# Side-chain changes in a minibinder against a Paenibacillus solute-binding protein

Target, an extracellular solute-binding protein from Paenibacillus: MRGIRRGLVVLSLFMSMLVLNACGEEPADFTMFMMAQGAVPSEITTAIQDDLTEQYKDQFTIQVVSPPMYNIQRLLIEYAANKNSLIILPKDDIKAYSRNGGHIVLDSYFDQEQYAEGVMEGLVEPGDGKEKKDVLEEHLYALPVSKLPFMEKHGVTNPEFLIAIPANAPNVERSVEVLKMMTDKQ

Starting binder, 64 residues: QSEEERRARLEYYLEAFEGLMKFGSLSIFEKDLEEAVKAYESGDLEKVEELANKLFDAFARKLR

Predicted complex (target, then binder):
């Protein structure tokens, strides 16, 4: 890693300008990423984005991103990208990423007994891929979207979908605030 | 795809993989990433693409 930094840093300064132009989009302050086996209709994702934007327009910008189809390589990039404030995925993906250190613990913000579907094992201490095994603990790592009045308001009620806060979310306190709003009566 | 577009795409993948190394459980792939980076630094974009595809597969298996 250290040797890469010197060569890539110089090239990255010039390539960052090209990559930013090639990507074409300015990042929002708050991004919600949704991906499932079936496409989420754009009418729904647009309505969610418009609703969040109206509520928070004086505070921060909002983007909802939903690729048209499930793609495991895209999912890996999204977790690496350090941009997503909330992530909505099928239950099995949320569980897999929690076991690998992908999500923050929600126990101090939400009641496990109310949101039992989001209780799962998560990484607390990494192994070394040899003799030392990963150390896992059971915590609340996600909420079921089917128990969120905000998501029900927009017709997103599939019990297989969980919402989580990525461990590298740009502003965890803001992610928690928005997630709390989603649990409120709409 | 032009050579410049390919180079930018592959650099983006390597930066994403570096980000994934910060996940504790994925850091076991650090040496494989170093190999891909060396190929990138030498300009061997075919090798980079081959190694990047192998890394995607390895990450996908770990995350199951």
């Amino acid at each position: 890693m250290r040797g890469i930094r010197r060569g890539l840093v110089v090239l990255s300064l010039f390539m960052s300008m090209l990559v930013l132009n090639a990507c074409g989009e300015e990042p929002a302050d708050f991004t919600m990423f949704m991906m499932a086996q079936g496409a989420v209709p754009s009418e729904i994702t647009t309505a969610i984005q418009d609703d969040l934007t109206e509520q928070y327009k004086d505070q921060f910008t909002i983007q909802v991103v939903s690729p048209p189809m499930y793609n495991i390589q895209r999912l890996l990039i999204e977790y690496a990208a350090n941009k997503n404030s909330l992530i909505i995925l099928p239950k099995d993906d949320i569980k897999a990423y929690s076991r690998n250190g992908g999500h923050i613990v929600l126990d101090s913000y939400f009641d496990q007994e109310q949101y039992a579907e989001g209780v799962m094992e998560g990484l607390v201490e990494p192994g070394d891929g040899k003799e030392k095994k990963d150390v896992l603990e059971e915590h609340l790592y996600a909420l079921p979207v089917s128990k969120l009045p905000f998501m029900e308001k927009h017709g997103v009620t599939n019990p297989e979908f969980l919402i989580a806060i990525p461990a590298n979310a740009p502003n965890v306190e803001r992610s928690v605030e928005v997630l709390k709003m989603m649990t409120d009566k709409q | 795809q032009s050579e410049e577009e390919r180079r930018a795409r592959l650099e983006y993948y390597l930066e994403a993989f570096e980000g994934l190394m910060k996940f504790g459980s994925l850091s076991i792939f650090e040496k494989d990433l170093e190999e891909a980076v060396k190929a990138y630094e030498s300009g061997d974009l075919e090798k980079v693409e081959e190694l990047a595809n192998k890394l995607f597969d390895a990450f996908a298996r770990k995350l199951r």

The site combined a largely hydrophobic helical surface (target Leu76, Ile77, Tyr79, Ala80 and Tyr97) with polar Asn100, nearby loops and the target's N-terminal helix. The binder met it with three helices and the loop joining the first two. Nothing was tested in the laboratory: all structures and binding outcomes were computed. Each round began from the best design so far, and only improvements were carried forward.

## Round 1: G24K+F56D

G24K+F56D was predicted to be strongly destabilizing for binding. The binder's loop residue Gly24 had grazed target Asn100, Leu123 and Pro126, while Phe56 in its third helix had rested against target Gln73 and Leu76. The variant could not be placed reliably. A charge beside that leucine was plausibly costly, but the changes were not separated.

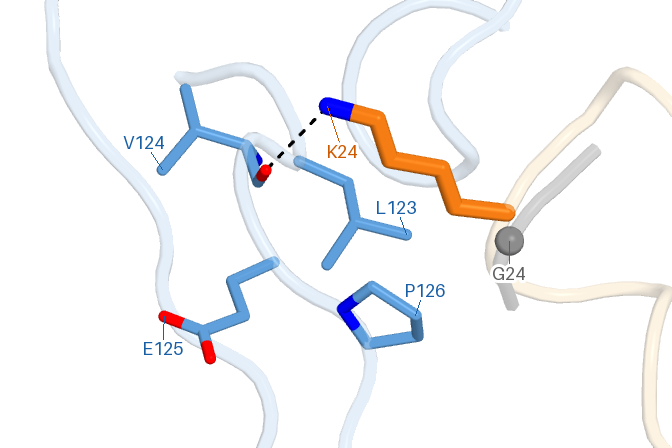
G24K near target Leu123 and Pro126, with the old side chain gray, the new one orange and target residues blue. Only one of the repeated predictions is pictured each time, with dashes for its possible hydrogen bonds; the discussion ignores those that don't recur across predictions.

## Round 2: Y13N

The Y13N variant's predicted affinity stayed about level with the best design so far, and the change was not kept. In the binder's first helix, Tyr13 had packed against target Ile77, which the shorter asparagine only brushed. A new backbone hydrogen bond between binder Lys62 and target Asn100 may have compensated.

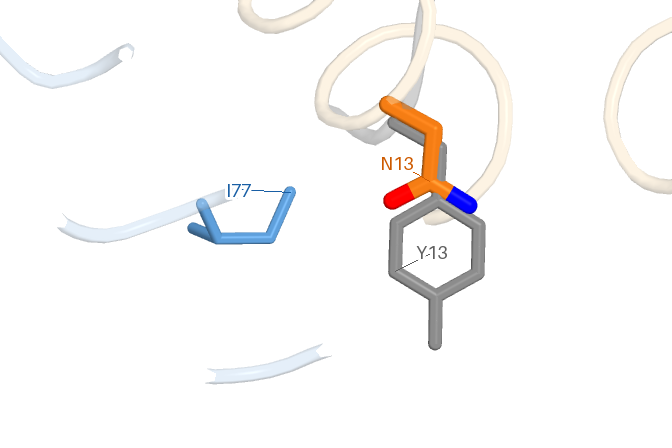
Y13N beside target Ile77.

## Round 3: E11N+S25V

Benchmarked against the best design so far, E11N+S25V ranked far lower for predicted binding. Glu11 in the binder's first helix had only skimmed the target, whereas its loop residue Ser25 had hydrogen-bonded to the backbone and side chain of target Asn100. No dependable pose emerged. Valine's branched bulk may have crowded the loop, although E11N could also have contributed.

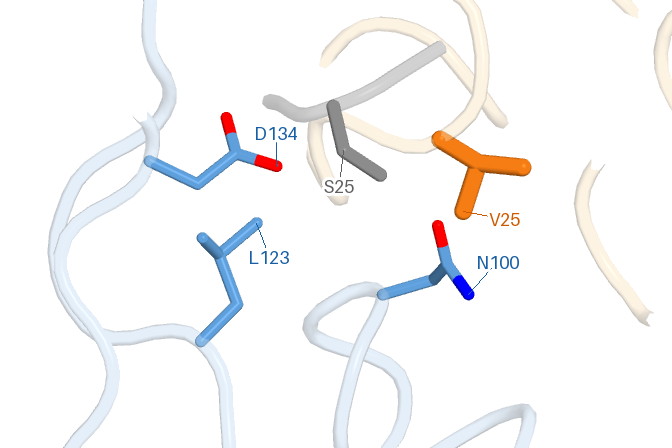
S25V with target Asn100, Leu123 and Asp134.

## Round 4: F23N+F56Q

For F23N+F56Q, the computed verdict was a severe destabilization of binding. Binder Phe23, in the loop, had lain against target Tyr79, Tyr97 and Gly102, and binder Phe56 against target Gln73 and Leu76. Exchanging both rings for polar amides presumably sacrificed hydrophobic packing, and the binder's position became uncertain.

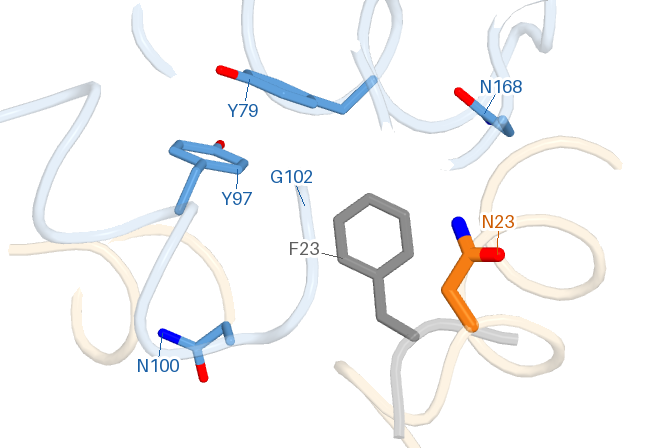
F23N, laid onto the earlier design's pose, near target Tyr79, Tyr97 and Gly102.

## Round 5: S25T+F59L

The modelled affinity of S25T+F59L sank below that of the best design so far. Binder Thr25 still hydrogen-bonded to target Asn100, but no longer to its backbone. In the binder's third helix, Leu59 met target Leu76 as phenylalanine had. Binder Ile28 lost its packing with target Asp128, and binder Lys62 its salt bridge to target Asp134, suggesting a wider disturbance.

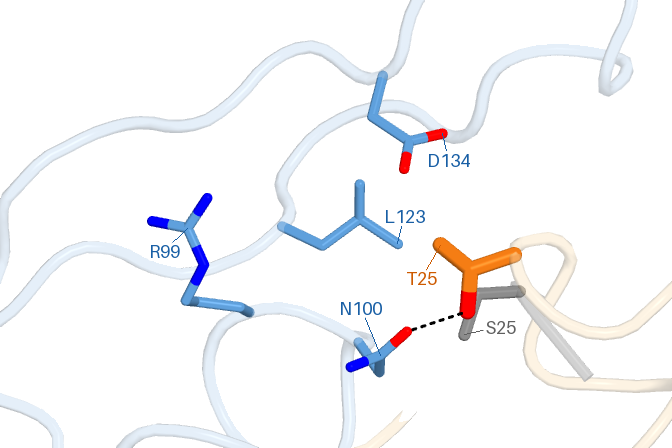
S25T among target Arg99, Asn100, Leu123 and Asp134.

## Round 6: Y12L+I28L

Compared with the best design so far, Y12L+I28L ranked lower for predicted binding. Tyr12 in the binder's first helix had leaned on target Ile77, but leucine made no lasting contact. In the binder's loop, Ile28 had covered target Asp128 and Gly129, while Leu28 reached only the glycine. Binder Ser25 also stopped packing against target Asn100. Hydrophobicity apparently could not substitute for shape.

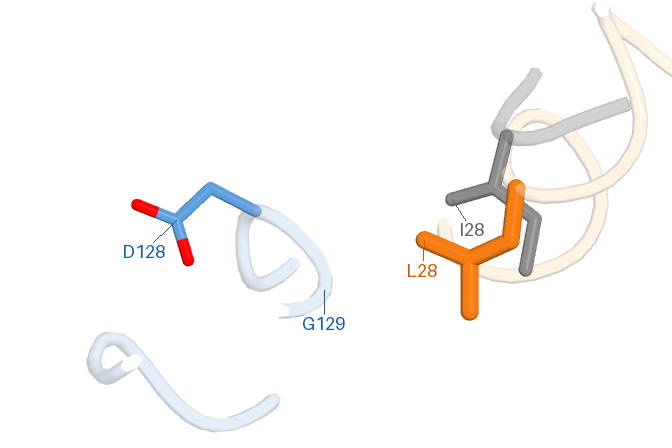
I28L beside target Asp128 and Gly129.

## Round 7: L26P

L26P was computed to be highly destabilizing for binding. The binder's loop residue Leu26 had made only glancing contact with target Asn100, yet the variant had no credible bound arrangement. Proline restricts the backbone and removes its amide hydrogen, so it may have distorted the loop.

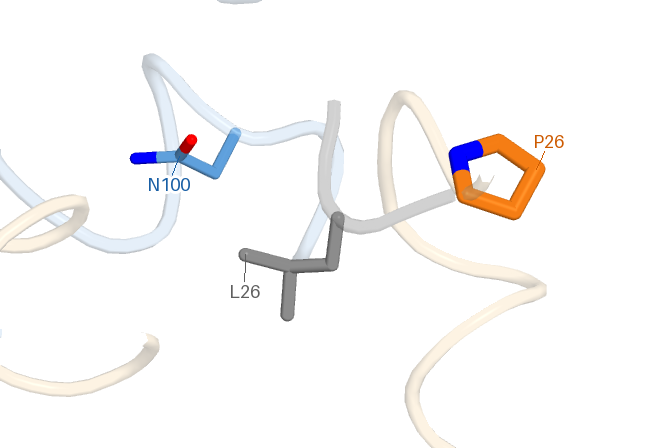
L26P, laid onto the earlier design's pose, beside target Asn100.

## Round 8: L33Q+L63F

The expected affinity of L33Q+L63F fell far below that of the best design so far. Leu33 in the binder's second helix had no persistent target contact, while Leu63 in its third had nestled against target Leu76, Tyr97 and Asn100. The variant's placement was unreliable. Phenylalanine may have been too large, or glutamine may have unsettled the binder's fold.

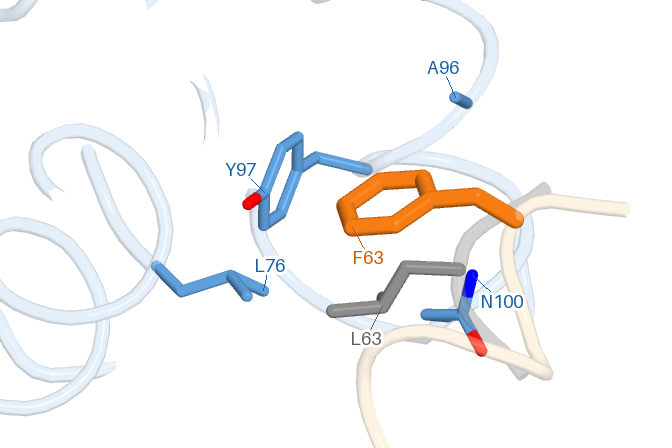
L63F among target Leu76, Ala96, Tyr97 and Asn100.

## Round 9: F56H

Set against the best design so far, F56H ranked much lower for predicted binding. Binder Phe56 had packed against target Gln73 and Leu76, and histidine left the pose unresolved. Together with the aspartate and glutamine variants, this suggested that the position needed a nonpolar side chain and that a ring alone was insufficient.

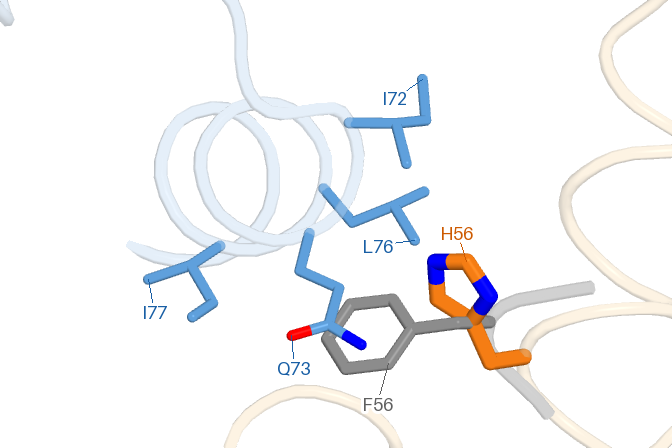
F56H near target Ile72, Gln73, Leu76 and Ile77.

## Round 10: L63A

The predicted effect of L63A was a large destabilization of binding. With binder Leu63 cut back to a methyl group, no trustworthy pose remained. Alanine was probably too short to fill the space beside target Leu76, Tyr97 and Asn100.

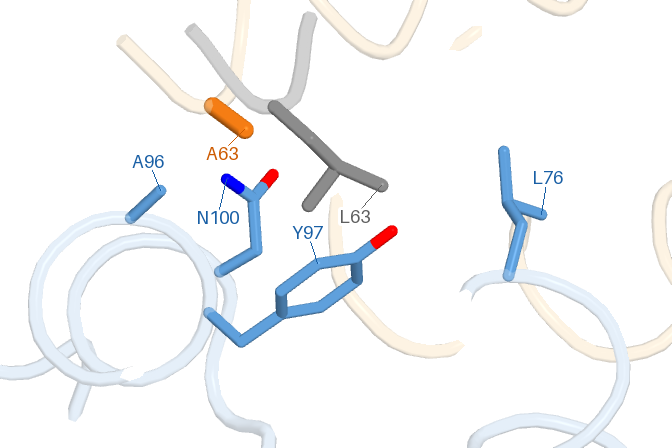
L63A with target Leu76, Ala96, Tyr97 and Asn100.

## Round 11: S25N

The S25N variant's computed affinity dropped below that of the best design so far. Binder Ser25 had fitted against target Asn100 and Leu123, and the variant could not be positioned with confidence. Since asparagine can also form hydrogen bonds, its greater size seemed the likelier problem.

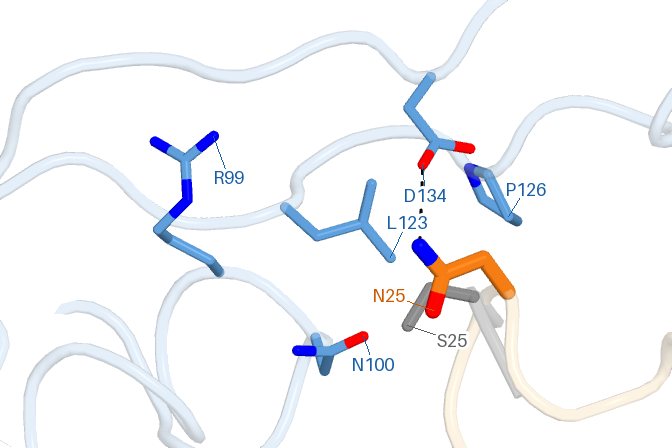
S25N near target Asn100, Leu123 and Asp134.

## Round 12: L26F

Benchmarked against the best design so far, L26F ranked higher for predicted binding and was carried forward. Where binder Leu26 had merely brushed target Asn100, Phe26 packed against it. The broad, flat ring probably offered that residue more surface to rest on.

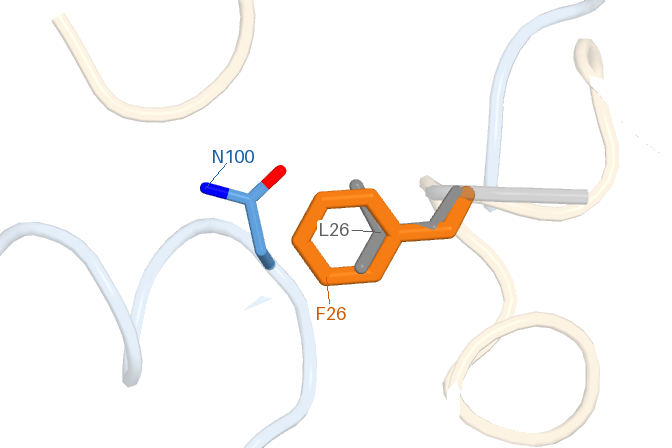
L26F beside target Asn100.

## Round 13: S25G

S25G was predicted to be stabilizing for binding and was kept alongside L26F. The hydrogen bonds from binder Ser25 to target Asn100 gave way to a bond directly between their backbones, although binder Leu63 lost its packing with that asparagine. Glycine may have let the loop approach more closely, consistent with the poorer results of variants carrying valine, threonine or asparagine here.

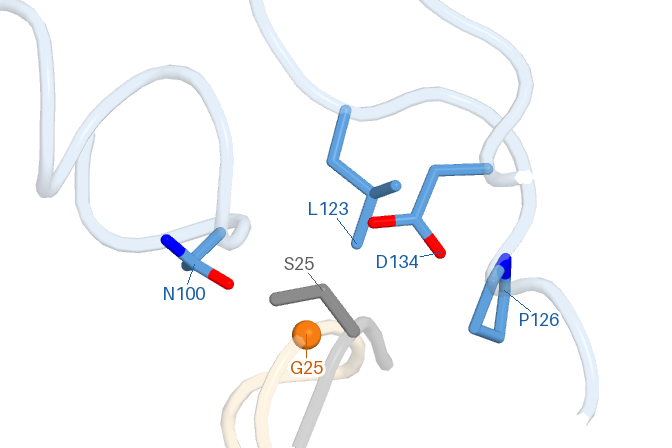
S25G with target Asn100, Leu123, Pro126 and Asp134.

## Round 14: E15N+L20Y

The modelled affinity of E15N+L20Y sank below that of the best design so far. In the binder's first helix, position 15 lost a by then faint contact with target Ser12. Binder Tyr20 kept leucine's packing with target Leu76 and Ala80, added Tyr79 and Tyr97, and hydrogen-bonded to Tyr97 and the Leu76 backbone. Binder Ile28, however, came away from target Gly129. With so much gained, the contacts did not readily explain the decline.

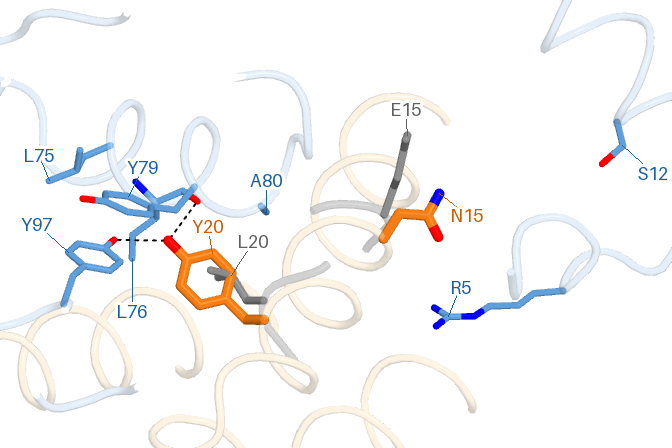
E15N+L20Y with target Ser12, Leu76, Tyr79, Ala80 and Tyr97.

## Round 15: G24P+S27R

Relative to the best design so far, G24P+S27R ranked higher for predicted binding, and both loop changes were retained. Binder Pro24 packed against target Pro126, which glycine had only grazed, while binder Arg27 lost serine's light contact with the same residue. The pose shifted, and binder Phe23 lost contact with target Gly101. Proline may have added nonpolar contact and stiffened the loop, but neither change was tested alone.

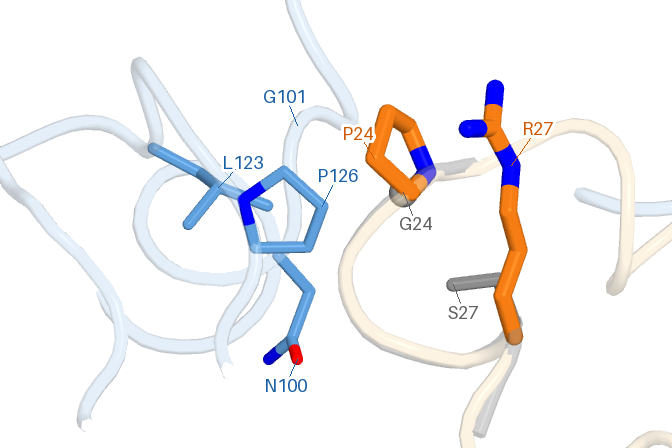
G24P+S27R near target Asn100, Gly101, Leu123 and Pro126.

## Round 16: A16S

A16S was computed to be roughly neutral for binding and was not adopted. In the binder's first helix, alanine and serine both lay at the fringe of target Ile77 and Ala80, where a hydroxyl apparently mattered little.

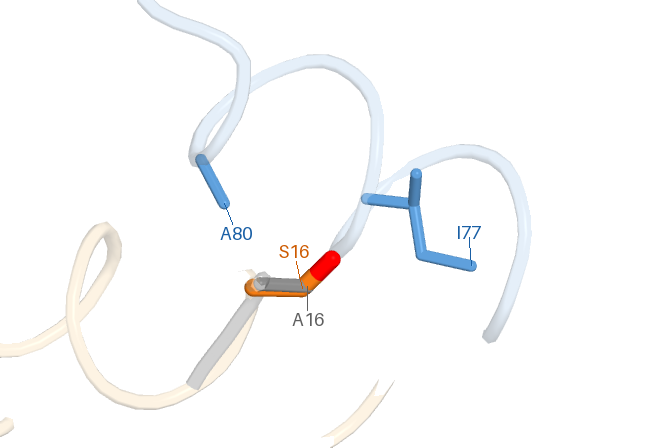
A16S beside target Ile77 and Ala80.

## Round 17: E30D+F59M

The predicted affinity of E30D+F59M fell below that of the best design so far. Position 30, in the binder's second helix, had no stable target contact before or after. Binder Met59 still met target Leu76, but the pose moved. As with F59L, losing the rigid ring may have hurt, though neither replacement was isolated.

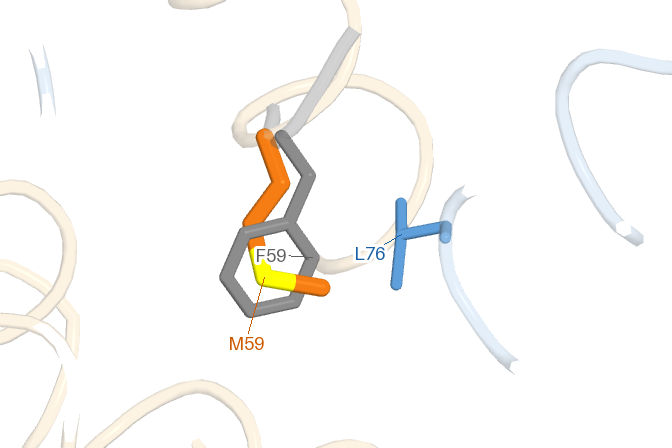
F59M against target Leu76.

## Final design: G24P+S25G+L26F+S27R

The best design overall ranked far above the start for predicted binding, and its interface was modelled with confidence.

Final sequence: QSEEERRARLEYYLEAFEGLMKFPGFRIFEKDLEEAVKAYESGDLEKVEELANKLFDAFARKLR

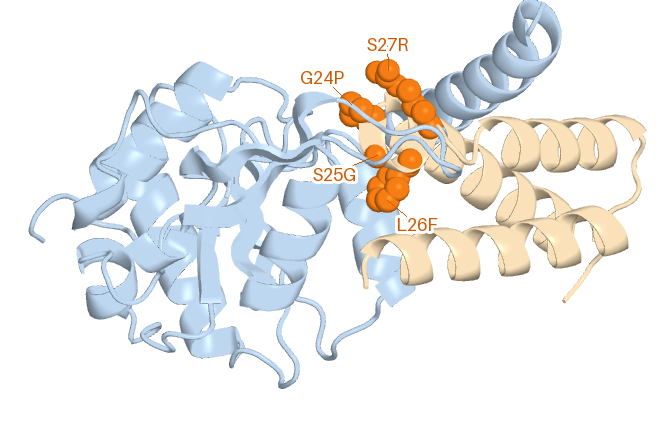
The whole final complex, with the target pale blue, the binder pale orange and side chains that differ from the start as orange spheres.

## What this target wants from a binder

The predictions favored hydrophobic side chains against the target surface around Leu76 and Tyr97. The clearest cases were binder Phe56 and Leu63, with support from paired changes for Tyr12, Leu20, Phe23 and Phe59. They also favored a closely fitted binder loop: Pro24 against target Pro126 (introduced together with binder Arg27), Gly25 bonded to the backbone of target Asn100, Phe26 against target Tyr97 and Asn100, and Ile28 against target Asp128 and Gly129. In the final model, salt bridges joined binder Glu18 to target Arg6 and binder Lys62 to target Asp134, though neither binder position was varied.

The predictions argued against polar residues at binder position 56, shortening Leu63, anything larger than serine at 25 and proline at 26.